Designing an antibody against a Sphingomonas DUF5678 protein

The target is a DUF5678 domain-containing protein from Sphingomonas: MDALQEEIDRNFDSFQRVVHQFLPARKGQWALLRHGDVTSFYPTAGEAEGAGMDAYKDDIFSIQEVTEEVVDLGFFSHVVA

The starting antibody Fv, with its heavy chain (HC) and light chain (LC) each numbered sequentially, is: VH: QVQLQESGPGLVKPSETLSLTCTVSGFSVKRFWLHWVRQAPGKGLEWLGVIFPNGNTNYNTPFTSRLTISVDTSKNQFSLKLSSVTAADTAVYYCARSLAVFFDHWGQGTLVTVSS VL: EIVLTQSPDFQSVTPKEKVTITCRASQSIGTDLHWYQQKPDQSPKLLIKHAKHLHSGIPSRFSGSGSGTDFTLTINSLEAEDAATYYCQQDNEGPVTFGQGTKLEIK

The predicted pose of the binder on its target:
């Protein structure tokens, strides 16, 4: 399993549990996530990713938009059937 | 490890639909931004569009009426359909992934020729 | 749409020399500029991300710098296998765009 894939999965699951705490105030911002934790927020995906590159030299982190509308692609596939 | 591989017909007739599939291994299509990029012979790189983990798409302006990008999570694949092709659509087509704004892995590319 | 203009279009270079390639954006893109190498009949390969961050597995002779509109890719001691076309790329503002490419050839 790709180490980045594992980090993204961990961060996705963790963020879904807490994202409501940042809504509506941060809707549309981008969260920087490391090892299951939200560390900071940015106006754009590029800024969040750039900050992650500056902070984490192993490049193992992820970013997520702060929104209640984020849906897993696998979830859409099953619902439509 | 992480791999992307394009597949599909190498020859498409004018006015028909170009259809390609990217088969992915080493990661899940549902967690990354998934892109198509093409390169006409002897020319530079042209971004076509992206599909996001939430299923939304964003297509480069010239292609908005002709391009469809879709994903099949059960097969760990994503695809491109480009309708009403002309000779100007002859290119090597690449699939690529990103976490956000840069493409860290690319497929090997597949040449599609549009000819009668 | 953000236009990326590279200089030069083509350069014939001697091994061991320092090579500098520039990329200029038509508007500020912060540090959201990435560099790729493409050898003949191969797909592009990521070299530098976010202006200055060397991608994993890329030799340390490659480096990047710049912010805003002016960016530079440097090869400090050119090797024969570095003969390729180099592209810059941004996604600070859609659509994604690439520079026109810089072709390096060995003398």
């Amino acid at each position: 399993m790709d180490a980045l894939q594992e980090e993204i999965d961990r961060n996705f699951d963790s963020f879904q549990r807490v994202v409501h705490q940042f809504l509506p105030a941060r809707k549309g911002q981008w969260a920087l996530l490391r090892h299951g934790d939200v560390t900071s927020f940015y106006p754009t995906a590029g800024e969040a990713e750039g900050a992650g590159m500056d902070a984490y030299k192993d490049d193992i982190f992820s970013i997520q938009e702060v929104t209640e509308e984020v849906v897993d692609l696998g979830f859409f596939s099953h619902v439509v059937a | 490890q992480v791999q992307l591989q394009e597949s599909g017909p190498g020859l498409v007739k004018p006015s028909e639909t170009l259809s390609l599939t990217c088969t992915v291994s080493g990661f899940s299509v549902k967690r990354f931004w998934l892109h198509w990029v093409r390169q006409a012979p002897g020319k530079g790189l042209e971004w076509l569009g992206v599909i996001f983990p939430n299923g939304n798409t964003n297509y480069n302006t010239p292609f908005t009426s002709r391009l469809t990008i879709s994903v099949d999570t059960s097969k760990n694949q994503f695809s491109l359909k480009l309708s009403s092709v002309t000779a100007a659509d002859t290119a090597v087509y690449y699939c690529a992934r990103s976490l956000a704004v840069f493409f860290d892995h690319w497929g090997q590319g597949t040449l599609v020729t549009v000819s009668s | 749409e953000i236009v990326l203009t590279q200089s030069p279009d083509f350069q014939s270079v001697t091994p061991k020399e320092k090579v500098t390639i520039t990329c200029r954006a038509s508007q500020s893109i912060g540090t959201d500029l990435h560099w790729y190498q493409q050898k003949p009949d191969q797909s592009p390969k990521l070299l530098i991300k976010h202006a200055k961050h060397l991608h994993s597995g890329i030799p340390s002779r490659f480096s990047g710098s710049g912010s805003g509109t002016d960016f530079t890719l440097t090869i400090n001691s050119l090797e024969a296998e570095d003969a390729a076309t180099y592209y810059c790329q941004q996604d600070n503002e859609g659509p994604v765009t690439f520079g026109q490419g810089t072709k390096l050839e060995i003398k």

All structures here are computed, and every effect on binding is a prediction that no experiment has tested.

What does HC S28T + HC K30I do to the starting design? The candidate is superior by the score and becomes the working design. Both swaps sit in CDR-H1, the first heavy-chain binding loop. HC T28 keeps the serine's backbone hydrogen bond to target Q5 and adds one from its side chain. HC I30 rests against target L73, as the lysine did, and also reaches G74. A branched hydrocarbon plausibly suits that leucine, but either swap could account for the gain.

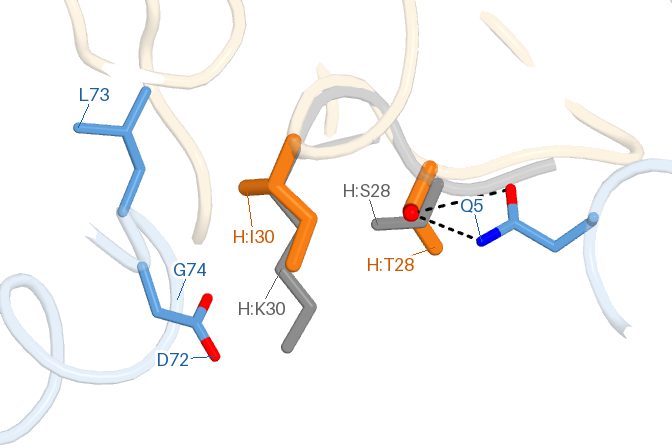
HC S28T + HC K30I near target Q5, L73 and G74, with old side chains in gray, new ones in orange and target residues in blue. Dashes in these pictures mark polar contacts in a single prediction; the discussion ignores those that don't recur across predictions.

How does HC R31Y, in the same loop, compare? It scores about the same, so the working design keeps its arginine. HC R31 lies against target Q5, I8 and F12 and forms salt bridges with D9 and D72. Tyrosine retains the Q5 and I8 contacts and hydrogen-bonds to D9, in a shifted pose. Its long reach and polar tip may make up for the missing charge.

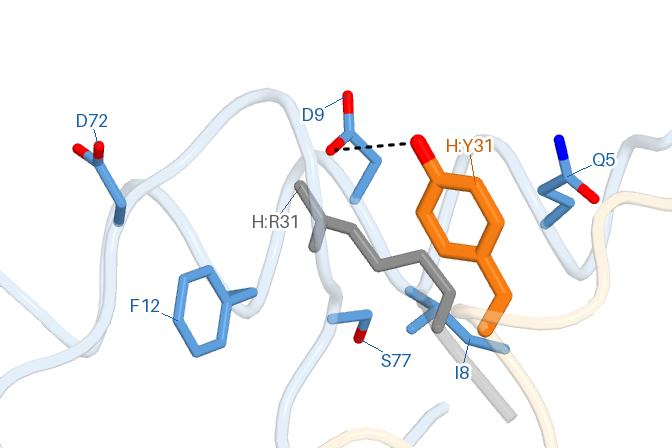
HC R31Y beside target Q5, I8, D9, F12 and D72.

What happens with HC T28S + HC I30S + LC D32E? This combination is inferior by the score and is dropped. HC S28 holds target Q5 only through its backbone, and HC S30 lets go of target L73 and G74. In CDR-L1, LC E32 gains contact with target G46 and a hydrogen bond to the E47 backbone. The antibody also moves, breaking the bridge from HC R31 to target D72. The heavy-chain losses appear to outweigh the light-chain gains.

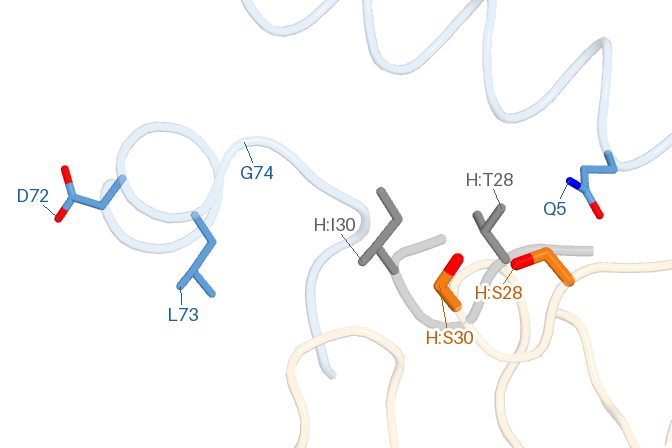
HC T28S + HC I30S with target Q5, D72, L73 and G74.

Where does HC F27E + HC T28H + HC A100L land? By the score, it is far inferior. In the working design, HC F27 grazes target Q5, HC T28 hydrogen-bonds to it, and HC A100 in CDR-H3 sits against target E49, bonding through its backbone. Leucine might crowd that close approach, but the candidate cannot be placed reliably on the target, so the cause remains open.

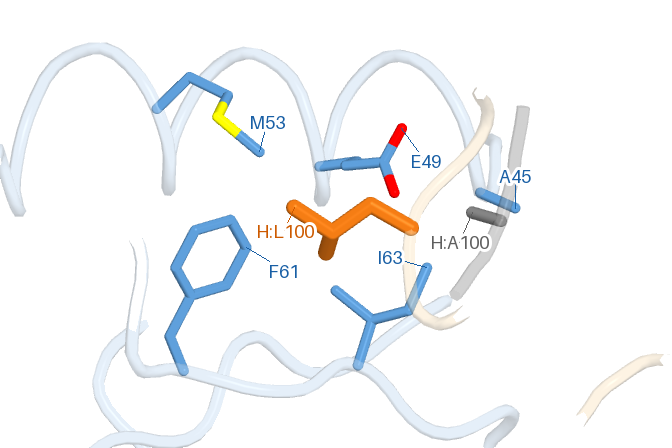
HC A100L laid onto the working design's pose, near target A45, E49, M53, F61 and I63.

What about HC R31K, which exchanges one positive side chain for another? It proves far inferior by the score. Lysine only brushes target Q5 and F76, without arginine's salt bridges to D9 and D72. The pose changes, and HC T28 loses its hydrogen bonds to target Q5. Since neutral tyrosine is tolerated here, charge alone seems a poor guide. What may matter is a broad, flat group that both packs and hydrogen-bonds, which arginine and tyrosine share.

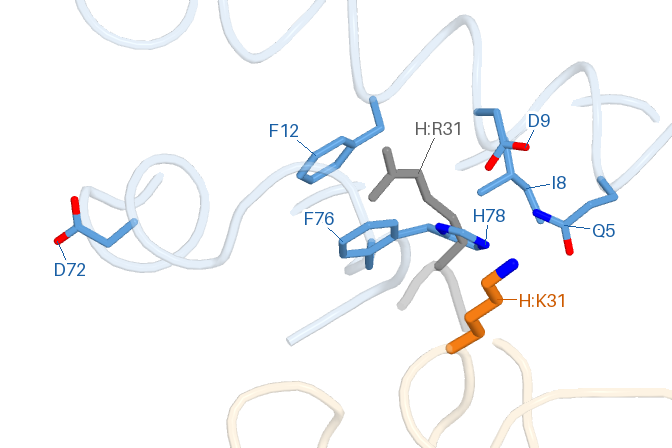
HC R31K among target Q5, I8, D9, D72 and F76.

How does the pair HC V101K + LC K49H fare? The score marks it as far inferior. HC V101 in CDR-H3 touches target G46 and makes a backbone hydrogen bond to E49, whereas lysine finds no lasting partner. In the framework, LC H49 stays against target M53 but replaces the salt bridge to D59 with a hydrogen bond. The antibody shifts and CDR-H1 loses some contacts too. Either swap could be responsible.

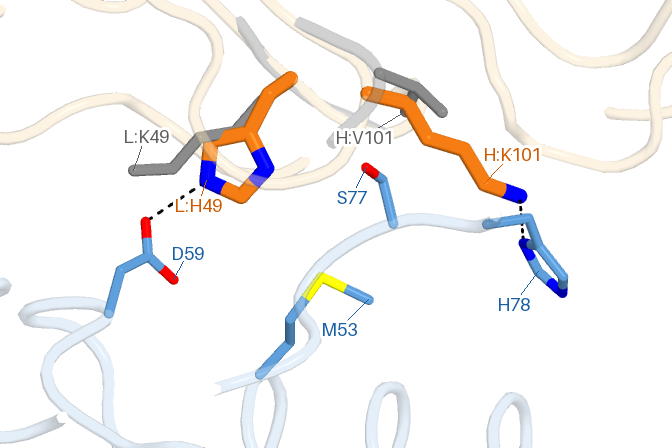
HC V101K + LC K49H with target M53, D59, S77 and H78, the old binder laid onto the new pose.

And HC V101T on its own? This candidate is superior by the score, and the swap joins the working design. Threonine has nearly valine's shape, with a hydroxyl in place of a methyl. It gives up the packing against target G46, keeps the backbone hydrogen bond to E49 and adds a side-chain bond to the same glutamate. Offering that carboxylate another donor without adding bulk is the likely benefit.

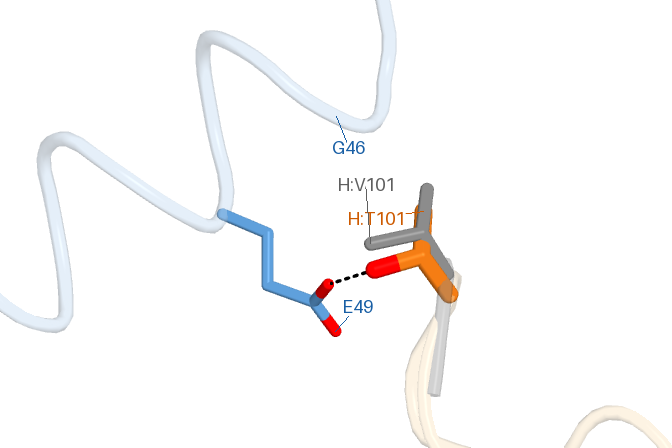
HC V101T next to target G46 and E49.

What comes of HC R31N + HC T101Y? It is far inferior to the new working design by the score. The swaps remove the arginine that pairs with target D9 and the threonine that bonds to target E49. Asparagine may be too short for the first job and tyrosine too large for the second, though the modeled pose is too uncertain to show what either does.

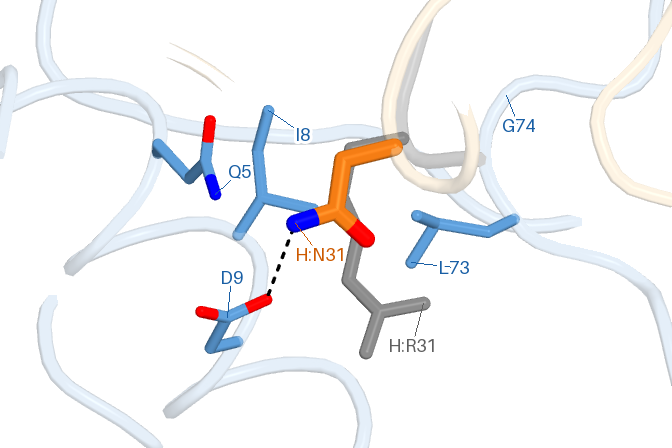
HC R31N with target Q5, I8, D9, L73 and G74.

How does HC R31V + HC P53L turn out? The result is inferior by the score. HC V31 only skims target I8 and F12, and has no polar group to replace the bridge to D9. In CDR-H2, HC L53 stays as peripheral as the proline was, near target D72 and L73. As the pose shifts, HC N54 trades packing against target V71 for a hydrogen bond to E69. The missing arginine is a plausible cause, although this pair does not isolate it.

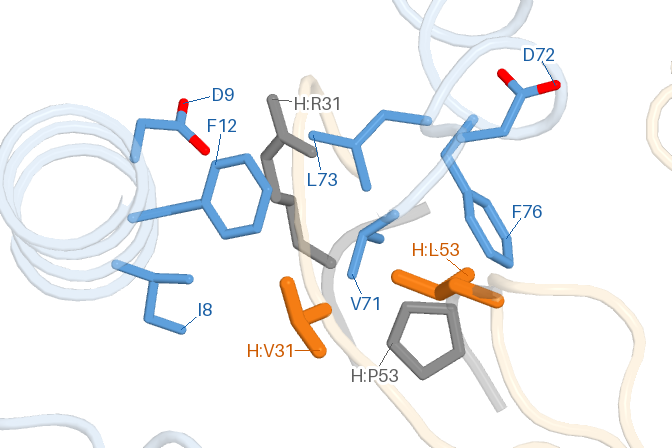
HC R31V + HC P53L near target I8, D9, F12, V71, D72 and L73.

What is the effect of HC R97Y, at the base of CDR-H3? By the score, the candidate is inferior by a wide margin. HC R97 forms a salt bridge with target D2, while tyrosine makes no stable contact. The antibody repositions, with HC T28 losing its bonds to target Q5 and HC R31 its packing there. This suggests that the charge pair helps hold the target's N-terminal stretch against CDR-H1.

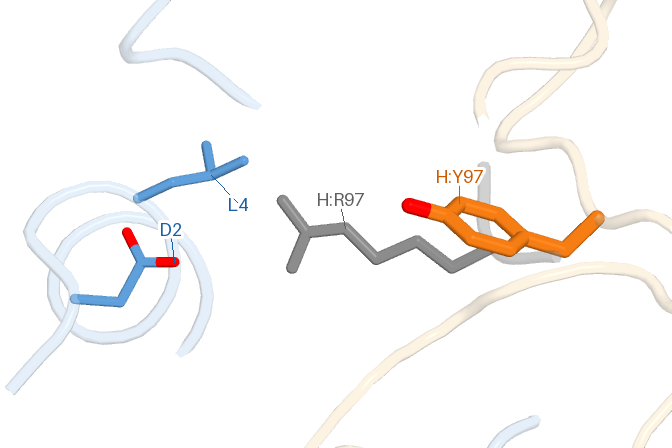
HC R97Y beside target D2 and L4.

Where does HC T28S + LC D32L leave things? The score is essentially level, and neither swap is kept. Serine again loses the side-chain bond to target Q5, and HC I30 slips off target L73. Meanwhile LC L32 settles against target G46, which the aspartate only grazed. The gain may offset the losses, or each may simply matter little.

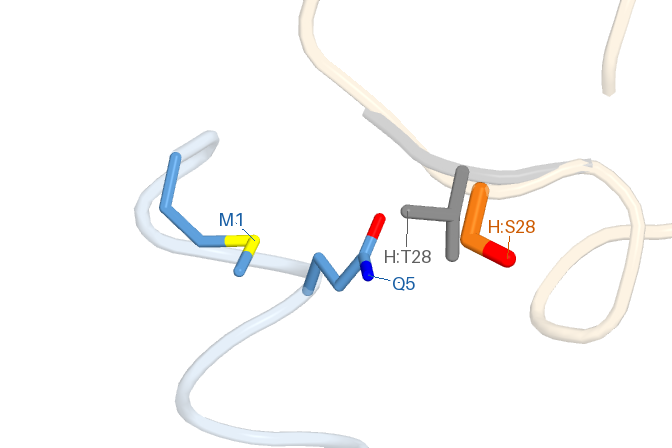
HC T28S with target M1 and Q5.

What does HC F32V do in CDR-H1? It makes the design inferior by the score. The phenylalanine ring lies across target L4, Q5 and I8, on one face of a helix, and valine is apparently too short to reach them. HC T28 also loses its bonds to target Q5, and HC I30 its contact with target L73, so the ring probably helps seat the whole loop.

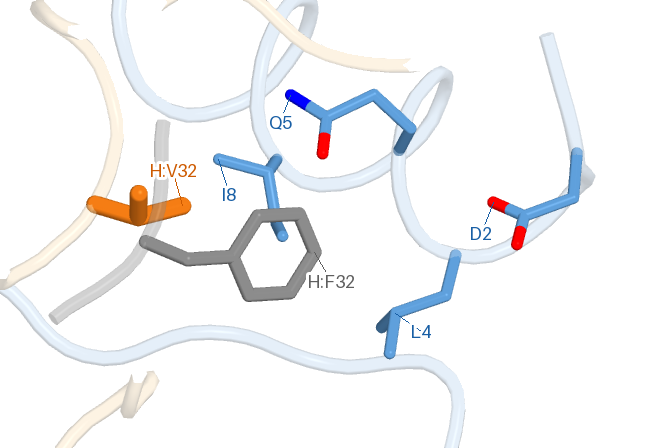
HC F32V near target D2, L4, Q5 and I8.

How does HC T101I compare? Isoleucine is far inferior by the score. It touches target E49, but both the side-chain and backbone hydrogen bonds are gone. The pose changes, taking HC W33 from target W30 to F75, and a new salt bridge from LC K52 to target D54 does not rescue it. Valine also lacks a hydroxyl yet keeps the backbone bond, so isoleucine's extra bulk is probably part of the problem.

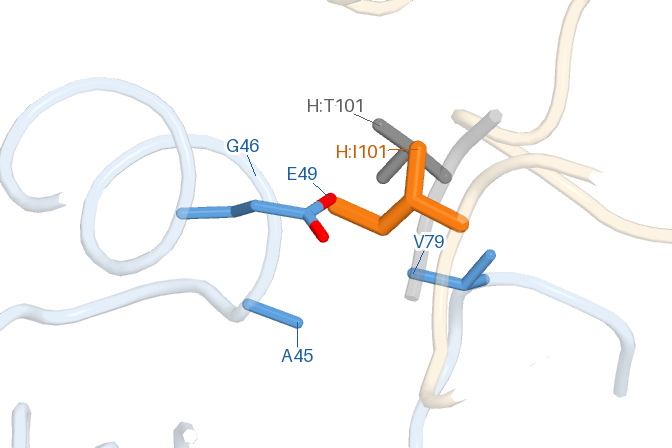
HC T101I with target A45, G46, E49 and V79.

What follows from HC I30P + HC A100Y + HC F102N? Together they are far inferior by the score. HC P30 loses the packing against target L73 and G74. HC Y100 hydrogen-bonds to the backbone of target I63 but gives up alanine's backbone bond to E49. HC N102 scarcely reaches target E49 and M53, which the phenylalanine covered. With both CDR-H1 and CDR-H3 disturbed and the pose altered, no single swap can be blamed.

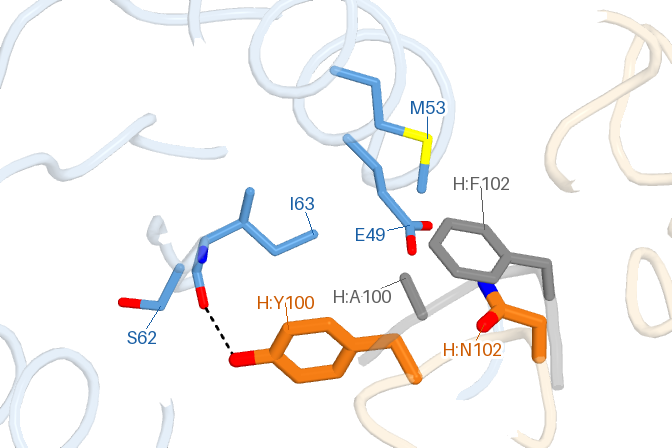
HC A100Y + HC F102N beside target E49, M53, S62 and I63.

What about HC L34N + LC H55Q + LC P95L? The candidate comes out superior by the score, and all three swaps enter the working design. They lie in CDR-H1, CDR-L2 and CDR-L3, respectively, and none of the old residues has a steady contact with the target. Among the new ones, only LC Q55 comes close, brushing target D59. Elsewhere, HC R31 loses its packing against target I8, and HC N54 against target V71. The contacts do not explain the gain, though an indirect effect on loop shape is possible.

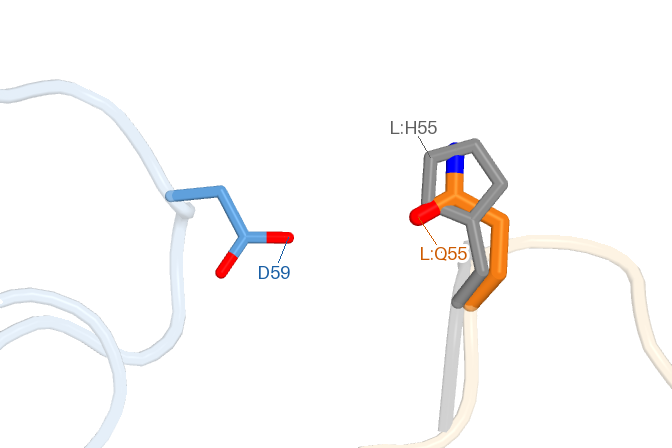
LC H55Q near target D59.

How does LC D32N fare in CDR-L1? It roughly ties by the score, so the aspartate stays. LC D32 now rests against target G46, while the similarly sized but neutral asparagine makes only glancing contact. Neither the charge nor this small contact seems to matter much.

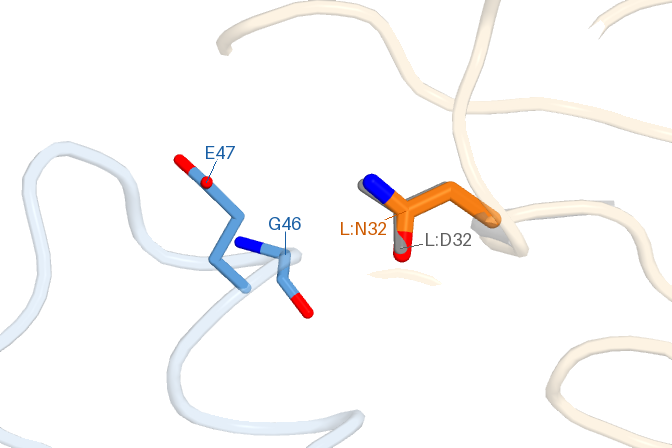
LC D32N next to target G46 and E47.

The best design overall carries HC S28T + HC K30I + HC L34N + HC V101T + LC H55Q + LC P95L. It is far superior to the start by the score, and its interface is predicted with confidence.

Its sequence is: VH: QVQLQESGPGLVKPSETLSLTCTVSGFTVIRFWNHWVRQAPGKGLEWLGVIFPNGNTNYNTPFTSRLTISVDTSKNQFSLKLSSVTAADTAVYYCARSLATFFDHWGQGTLVTVSS VL: EIVLTQSPDFQSVTPKEKVTITCRASQSIGTDLHWYQQKPDQSPKLLIKHAKHLQSGIPSRFSGSGSGTDFTLTINSLEAEDAATYYCQQDNEGLVTFGQGTKLEIK

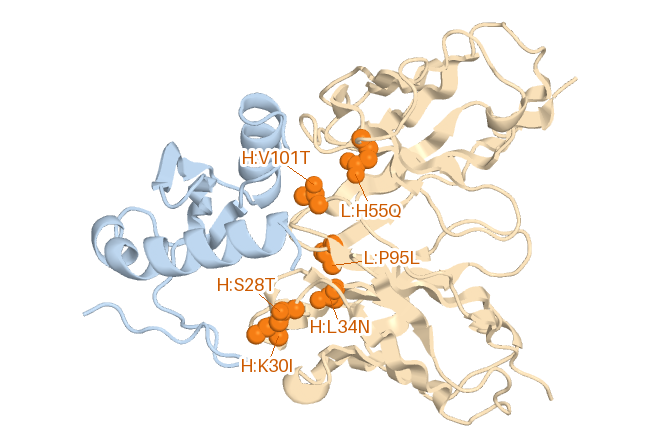
The whole final complex, with the target in pale blue, the binder in pale orange and side chains that differ from the start as orange spheres.

The predictions favor a binder that holds two helical patches of this target. At the N-terminal patch, they favor HC R97 for its salt bridge to target D2 and an aromatic HC F32 across target L4, Q5 and I8. HC position 31 appears to need a long side chain with a flat group able to bond to target D9: arginine serves, and tyrosine does about as well. HC T28 at target Q5 and HC I30 on nearby target L73 are favored as a pair.

At the other patch, the modeled interface centers on target E49 and M53. The glutamate takes hydrogen bonds from the backbones of HC A100 and HC T101, from the threonine hydroxyl and from LC H50. HC F102, LC K49, LC H50 and LC H53 surround the methionine, with LC K49 also bridging to target D59. The clearest preference here is for a compact hydrogen-bond donor at HC position 101, while LC position 32 looks more forgiving.

The predictions argue against lysine at HC position 31, a small side chain at HC position 32, removing the charge at HC position 97 and adding bulk at HC position 101. Short residues at HC position 31 and large ones at HC position 100 also fare poorly, though only tested alongside other swaps. New contacts at the edges do little for predicted binding when the hold on either helix is lost.